# Fitting a nanobody to a radical SAM protein

The surface this nanobody covers is made mostly of loops, bordered by pieces of helix and strand, and mixes hydrophobic side chains with polar groups and exposed backbone. It belongs to a radical SAM superfamily protein from Gammaproteobacteria. All structures and outcomes here are predictions, with no laboratory measurement behind them.

Target sequence: MIPARITEALVERFARSTLQILLVNHINHANEVDETFRQAMAKLRRVGVTLLNQSVLLRGVNDNAQTLANLSNALFDAGVMPYYLHVLDKVQGAAHFMVSDDEARQIMRELLTLVSGYLVPKLAREIGGEPSKTPLDLQLRQQ

Starting nanobody: DVQLQASGGGSVQAGGSLRLSCVASQNILSRSLTGWYRQVPGSQRERVALIYGTRIDYAGSVEGRFTISRDNAKNSIYLQMNNLKPEDSAVYYCRAIMVRSYWGQGTQVTVSS

Residues are numbered sequentially along each chain, not by an antibody scheme. All substitutions are in the binder's three recognition loops, CDR1 to CDR3. Each mutant is compared with the template, meaning the best design so far.

## Tryptophan in place of Arg31

Q: What happens when a charged CDR1 residue becomes a large aromatic one?

A: Predicted affinity falls. Arg31 forms a salt bridge with target Glu32, packs against it and hydrogen-bonds to the backbone of target Met1. Tryptophan cannot supply the charge, a plausible cost, although the mutant has no reliable pose. Arginine stays.

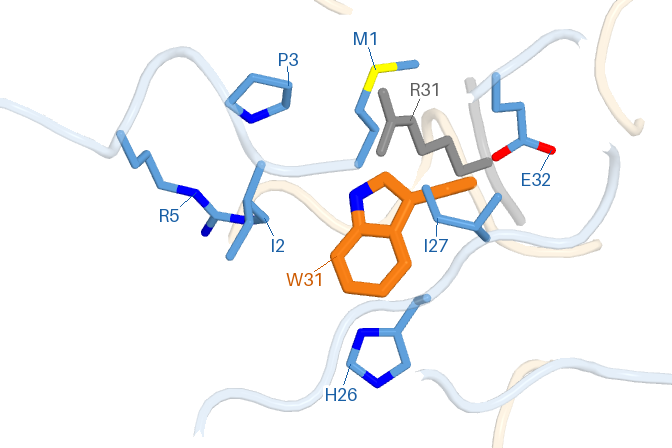
Tryptophan (orange) in place of Arg31 (gray), with target residues including Met1, His26 and Glu32 in blue. Only one of the repeated predictions is pictured each time, with dashes for its possible hydrogen bonds; only those that persist from model to model count as bonds in the text.

## Isoleucine in place of Met98

Q: Can one hydrophobic side chain stand in for another in CDR3?

A: The mutant ranks lower and is set aside. Met98 rests against target His26. Isoleucine is shorter and branches near the backbone, so it may fit that ring less easily, but its placement is uncertain.

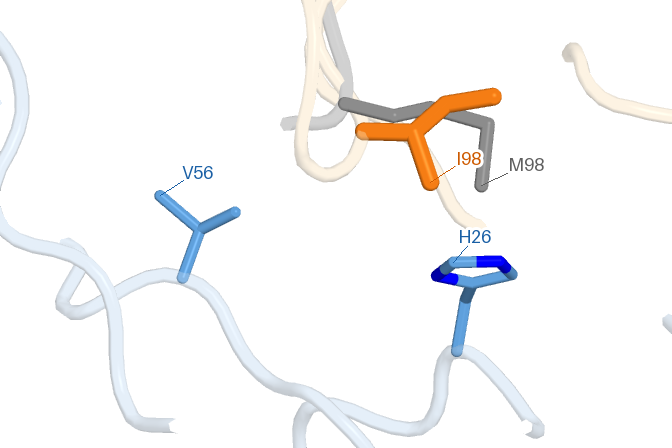
Isoleucine in place of Met98, with target His26 and Val56.

## Arginine in place of Asp57, isoleucine in place of Met98

Q: What if a charge reversal in CDR2 accompanies that isoleucine?

A: The pair is far inferior by the score, and neither is kept. Asp57 hydrogen-bonds to target His96 and lies against both it and target Phe97. Isoleucine alone costs less, which suggests that arginine adds harm. Its length or charge may be unsuitable, though no dependable structure shows which.

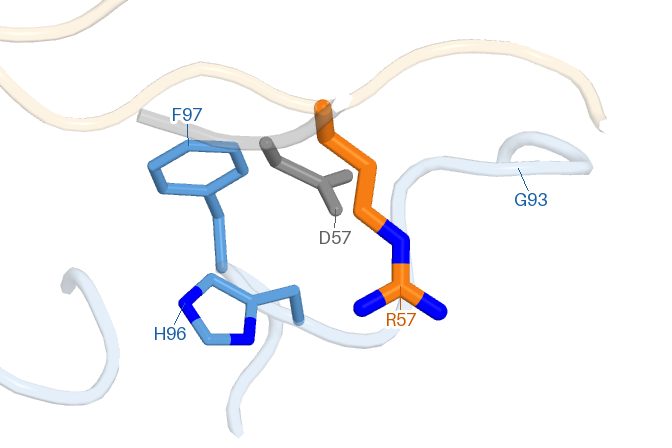
Arginine in place of Asp57, with target Gly93, His96 and Phe97.

## Lysine in place of Tyr52

Q: How does a flexible, charged chain compare with a CDR2 ring?

A: Predicted affinity falls sharply, so tyrosine remains. Tyr52 hydrogen-bonds to target Asn28 and Glu32 while covering target Leu58 and Val61. Lysine could in principle pair with the glutamate, but is probably a poor substitute against the hydrophobic residues. How this mutant would sit is unclear.

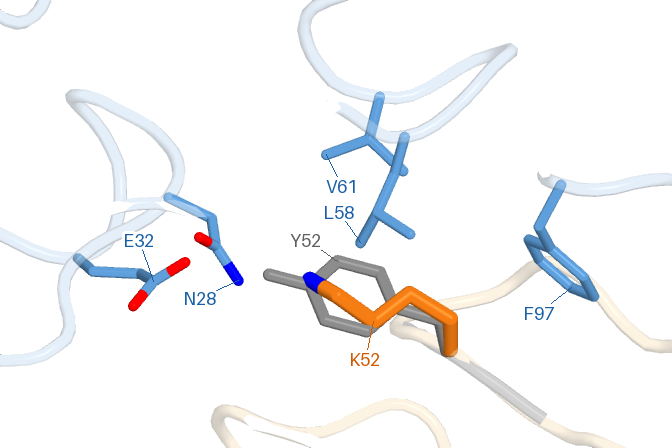
Lysine in place of Tyr52, overlaid on the template's pose, with target Asn28, Glu32, Leu58 and Val61.

## Asparagine in place of Arg31, tyrosine in place of Leu33

Q: What comes of shrinking one CDR1 residue and enlarging another?

A: This mutant ranks far lower and is dropped. Asparagine cannot reproduce Arg31's salt bridge to target Glu32, and tyrosine may crowd the spot where Leu33 meets target Phe97. The new contacts are uncertain, and the two effects cannot be separated.

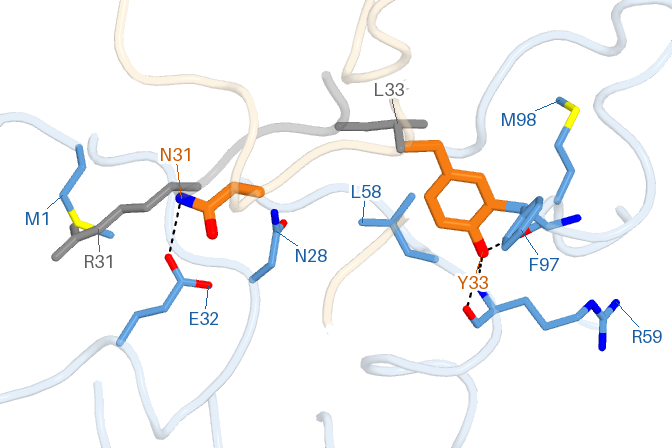
Asparagine in place of Arg31 and tyrosine in place of Leu33, with target Met1, Glu32 and Phe97.

## Phenylalanine in place of Tyr52, valine in place of Arg95

Q: What follows when CDR2 loses a hydroxyl and CDR3 a charge?

A: Predicted affinity is about unchanged, and the template stands. Phe52 still covers target Leu58 and Val61 but loses the hydrogen bonds to target Asn28 and Glu32. Arg95 only grazes target Val91 and Gln92, and valine makes no lasting contact.

Elsewhere, binder Tyr37 and Ile97 gain packing against target Val91 and Leu88 respectively, and binder Met98 trades its contact with target His26 for a backbone hydrogen bond to target Asp89. CDR1 loses some packing against target Ile2 and Glu32. These gains and losses may cancel.

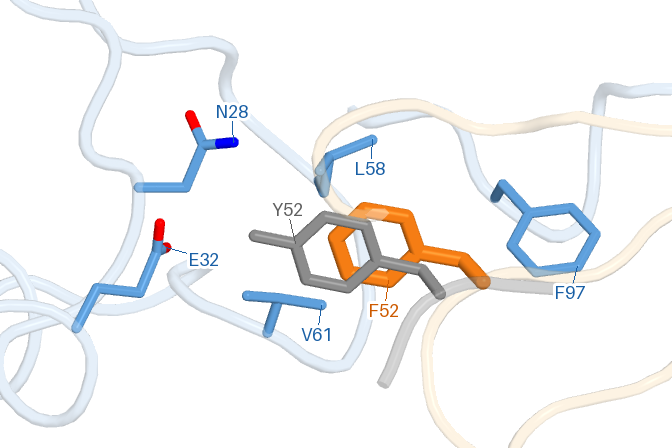
Phenylalanine in place of Tyr52, with target Asn28, Glu32, Leu58 and Val61.

## Isoleucine in place of Leu33, tryptophan in place of Tyr52

Q: How do an isomer in CDR1 and a larger ring in CDR2 fare?

A: They are far inferior by the score and are discarded. In the template, Leu33 meets target Phe97, and Tyr52 meets target Leu58 and Val61. Both substitutions preserve chemical class, so shape may be the difficulty, but the mutant cannot be placed with confidence and neither can be blamed alone.

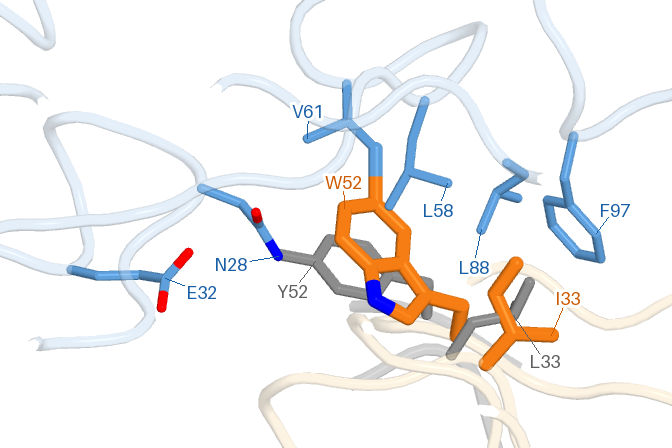
Tryptophan in place of Tyr52 and isoleucine in place of Leu33, with target Leu58, Val61 and Phe97.

## Alanine in place of Ile97

Q: What does trimming this CDR3 side chain to a methyl group do?

A: The mutant ranks lower, so isoleucine is retained. Ile97 only brushes target Leu88, and the mutant's pose is unresolved, so contacts do not explain the result. Isoleucine might help support the shape of its own loop.

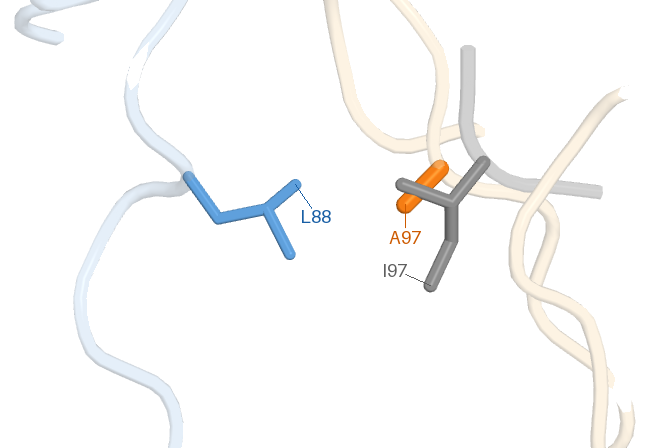
Alanine in place of Ile97, with target Leu88.

## Aspartate in place of Met98

Q: Does an acidic residue suit this CDR3 position?

A: Predicted affinity falls, and methionine stays. Aspartate could in theory pair with target His26, against which Met98 rests, but no trustworthy pose emerges. Since hydrophobic isoleucine also loses here, methionine's reach and flexibility may be what count.

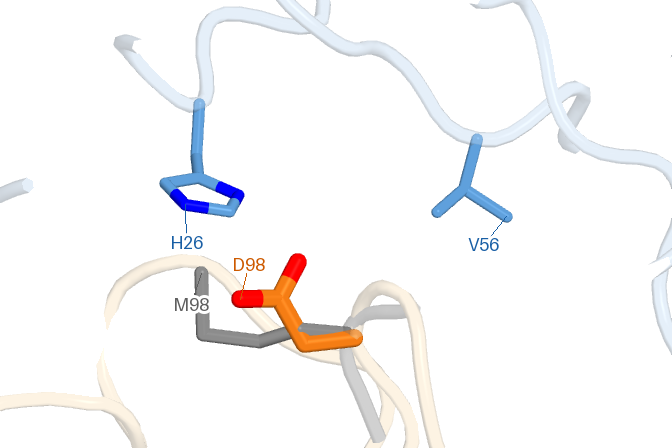
Aspartate in place of Met98, with target His26 and Val56.

## Tyrosine in place of Arg55 and of Asp57

Q: What if two charged CDR2 residues both become aromatic?

A: The mutant ranks far lower and is not kept. Arg55 hydrogen-bonds to the target backbone at Arg59 and His96 and touches target Phe97, while Asp57 engages target His96 and Phe97. Two rings may sacrifice those bonds or overfill the space, though their positions and separate effects are unknown.

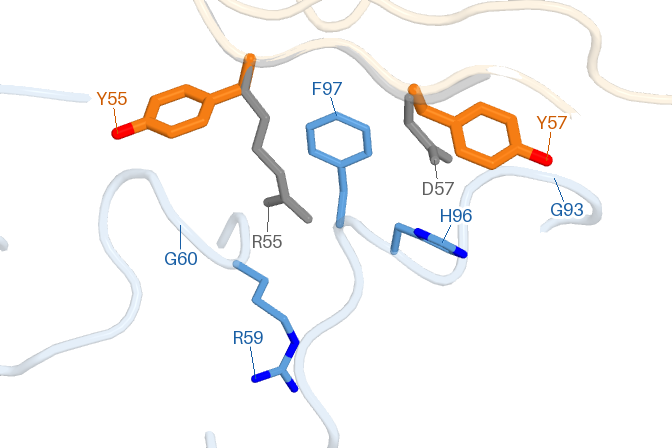
Tyrosine in place of both Arg55 and Asp57, overlaid on the template's pose, with target Arg59, His96 and Phe97.

## Valine in place of Asp57

Q: How does a small hydrophobic residue compare with the CDR2 acid?

A: Predicted affinity rises sharply, and this mutant becomes the template. Valine gives up the hydrogen bond to target His96 but still packs against that residue and target Phe97. Binder Tyr52 also gains packing against target Asn28.

Burying a carboxylate means stripping away its water, a cost that a hydrogen bond may not repay. Valine probably fills a similar space without that cost, and without the bulk of arginine or tyrosine.

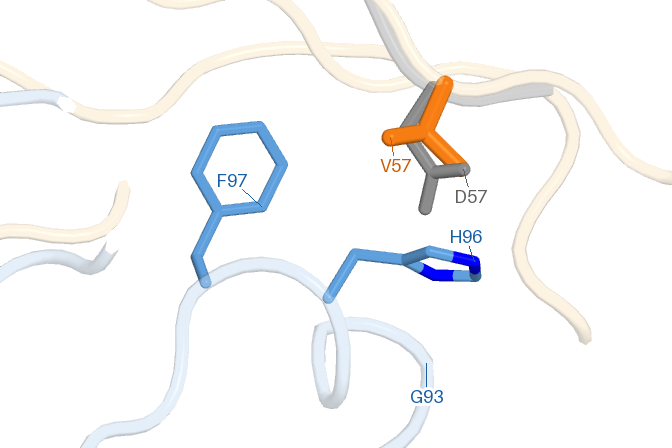
Valine in place of Asp57, with target Gly93, His96 and Phe97.

## Lysine in place of Ser30, serine in place of Arg31

Q: What happens when CDR1's positive charge moves over by one position?

A: The mutant is superior by the score, and both substitutions join Val57 in the template. Ser30 hardly reaches target Glu32, whereas Lys30 forms a salt bridge with target Asp34.

In the outgoing template, Arg31 no longer shows its original salt bridge. It leans on target Ile27 and hydrogen-bonds through its backbone to target Asn28. Ser31 keeps that bond and exchanges the packing for a hydrogen bond to the backbone of target His26. Either substitution, or both, could account for the gain.

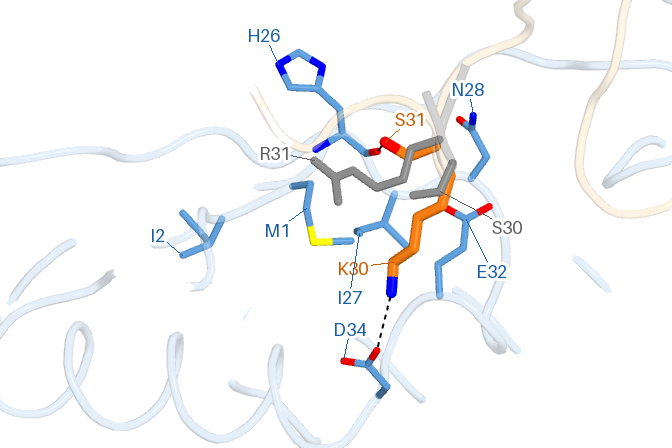
Lysine in place of Ser30 and serine in place of Arg31, with target His26, Asn28, Glu32 and Asp34.

## Phenylalanine in place of Tyr52, alanine in place of Val99

Q: How does removing the CDR2 hydroxyl combine with a smaller CDR3 residue?

A: Predicted affinity falls steeply, leaving the template as it is. Phe52 keeps its packing but loses the hydrogen bonds to target Asn28 and Glu32. Val99 touches target His86 and Glu126, while alanine reaches only the histidine. Binder Lys30 also loses its salt bridge, and binder Arg45 its backbone hydrogen bond to target Gln92. Phenylalanine's earlier neutral showing comes in different company, so it does not establish alanine as the cause.

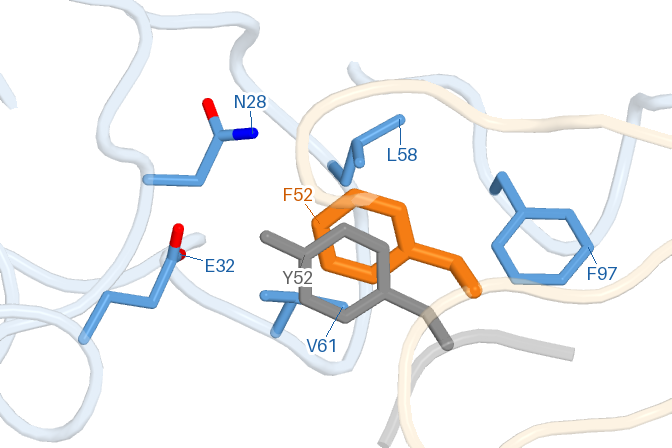
Phenylalanine in place of Tyr52, with target Asn28, Glu32, Leu58 and Val61.

## Asparagine in place of Leu33, arginine in place of Tyr52

Q: What do more polar side chains bring to these CDR1 and CDR2 sites?

A: The pair ranks far lower and is rejected. Leu33 and Tyr52 together cover target Phe97, Leu58 and Val61. An amide and a charged chain probably match those hydrophobic surfaces poorly, although the mutant's own contacts are uncertain.

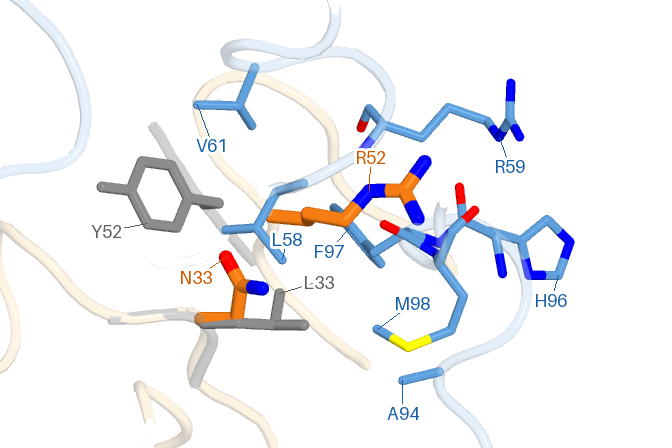
Arginine in place of Tyr52 and asparagine in place of Leu33, overlaid on the template's pose, with target Leu58, Val61 and Phe97.

## Glycine in place of Ser31, glutamine in place of Leu50

Q: What results from removing a CDR1 side chain and adding an amide to CDR2?

A: This mutant is far inferior by the score and is not carried forward. Glycine lacks the hydroxyl that Ser31 offers the backbone of target His26, and may loosen the loop. Glutamine brings polarity where Leu50 lies against target Ala94 and Phe97. Either could hurt, and no reliable pose distinguishes them.

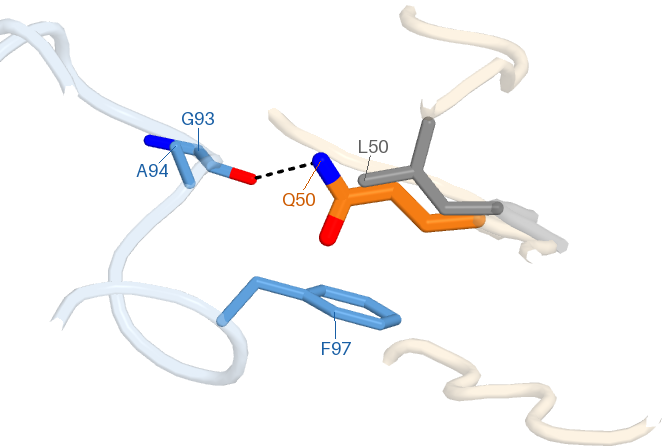
Glutamine in place of Leu50, with target Gly93, Ala94 and Phe97.

## The resulting design

The best design carries lysine in place of Ser30, serine in place of Arg31 and valine in place of Asp57. It ranks far higher than the starting nanobody, and its interface is predicted with confidence.

Final sequence: DVQLQASGGGSVQAGGSLRLSCVASQNILKSSLTGWYRQVPGSQRERVALIYGTRIVYAGSVEGRFTISRDNAKNSIYLQMNNLKPEDSAVYYCRAIMVRSYWGQGTQVTVSS

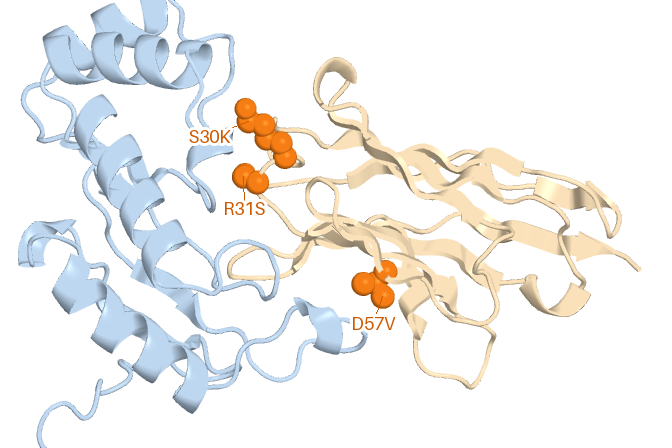
The whole final complex, with the target pale blue, the binder pale orange and the substituted side chains Lys30, Ser31 and Val57 as orange spheres.

## What this target wants from a binder

The predictions favor compact hydrophobic side chains around target Phe97, supplied by binder Leu33, Leu50 and Val57. The valine, which also meets target His96, is the only gain traced to a single substitution. At binder position 52 they favor tyrosine, whose ring covers target Leu58 and Val61 while its hydroxyl reaches target Asn28 and Glu32.

Polar contacts surround this patch. Binder Lys30 and Ser31, favored as a pair, engage target Asp34, His26 and Asn28. Binder Arg55 bonds to the target backbone at Arg59 and His96, while binder Arg95 and the framework residues Tyr37, Arg45 and Arg47 hold the target loop at Gln92 and Gly93. In CDR3, the favored design keeps hydrophobic Ile97 against target Val91, flexible Met98 against target His26, and Val99 against target His86 and Glu126.

Among single substitutions in the binder, the predictions disfavor tryptophan at 31, lysine at 52, alanine at 97, and isoleucine or aspartate at 98. Paired substitutions also argue, less certainly, against bulky residues at 57 and polar ones at 33 or 50.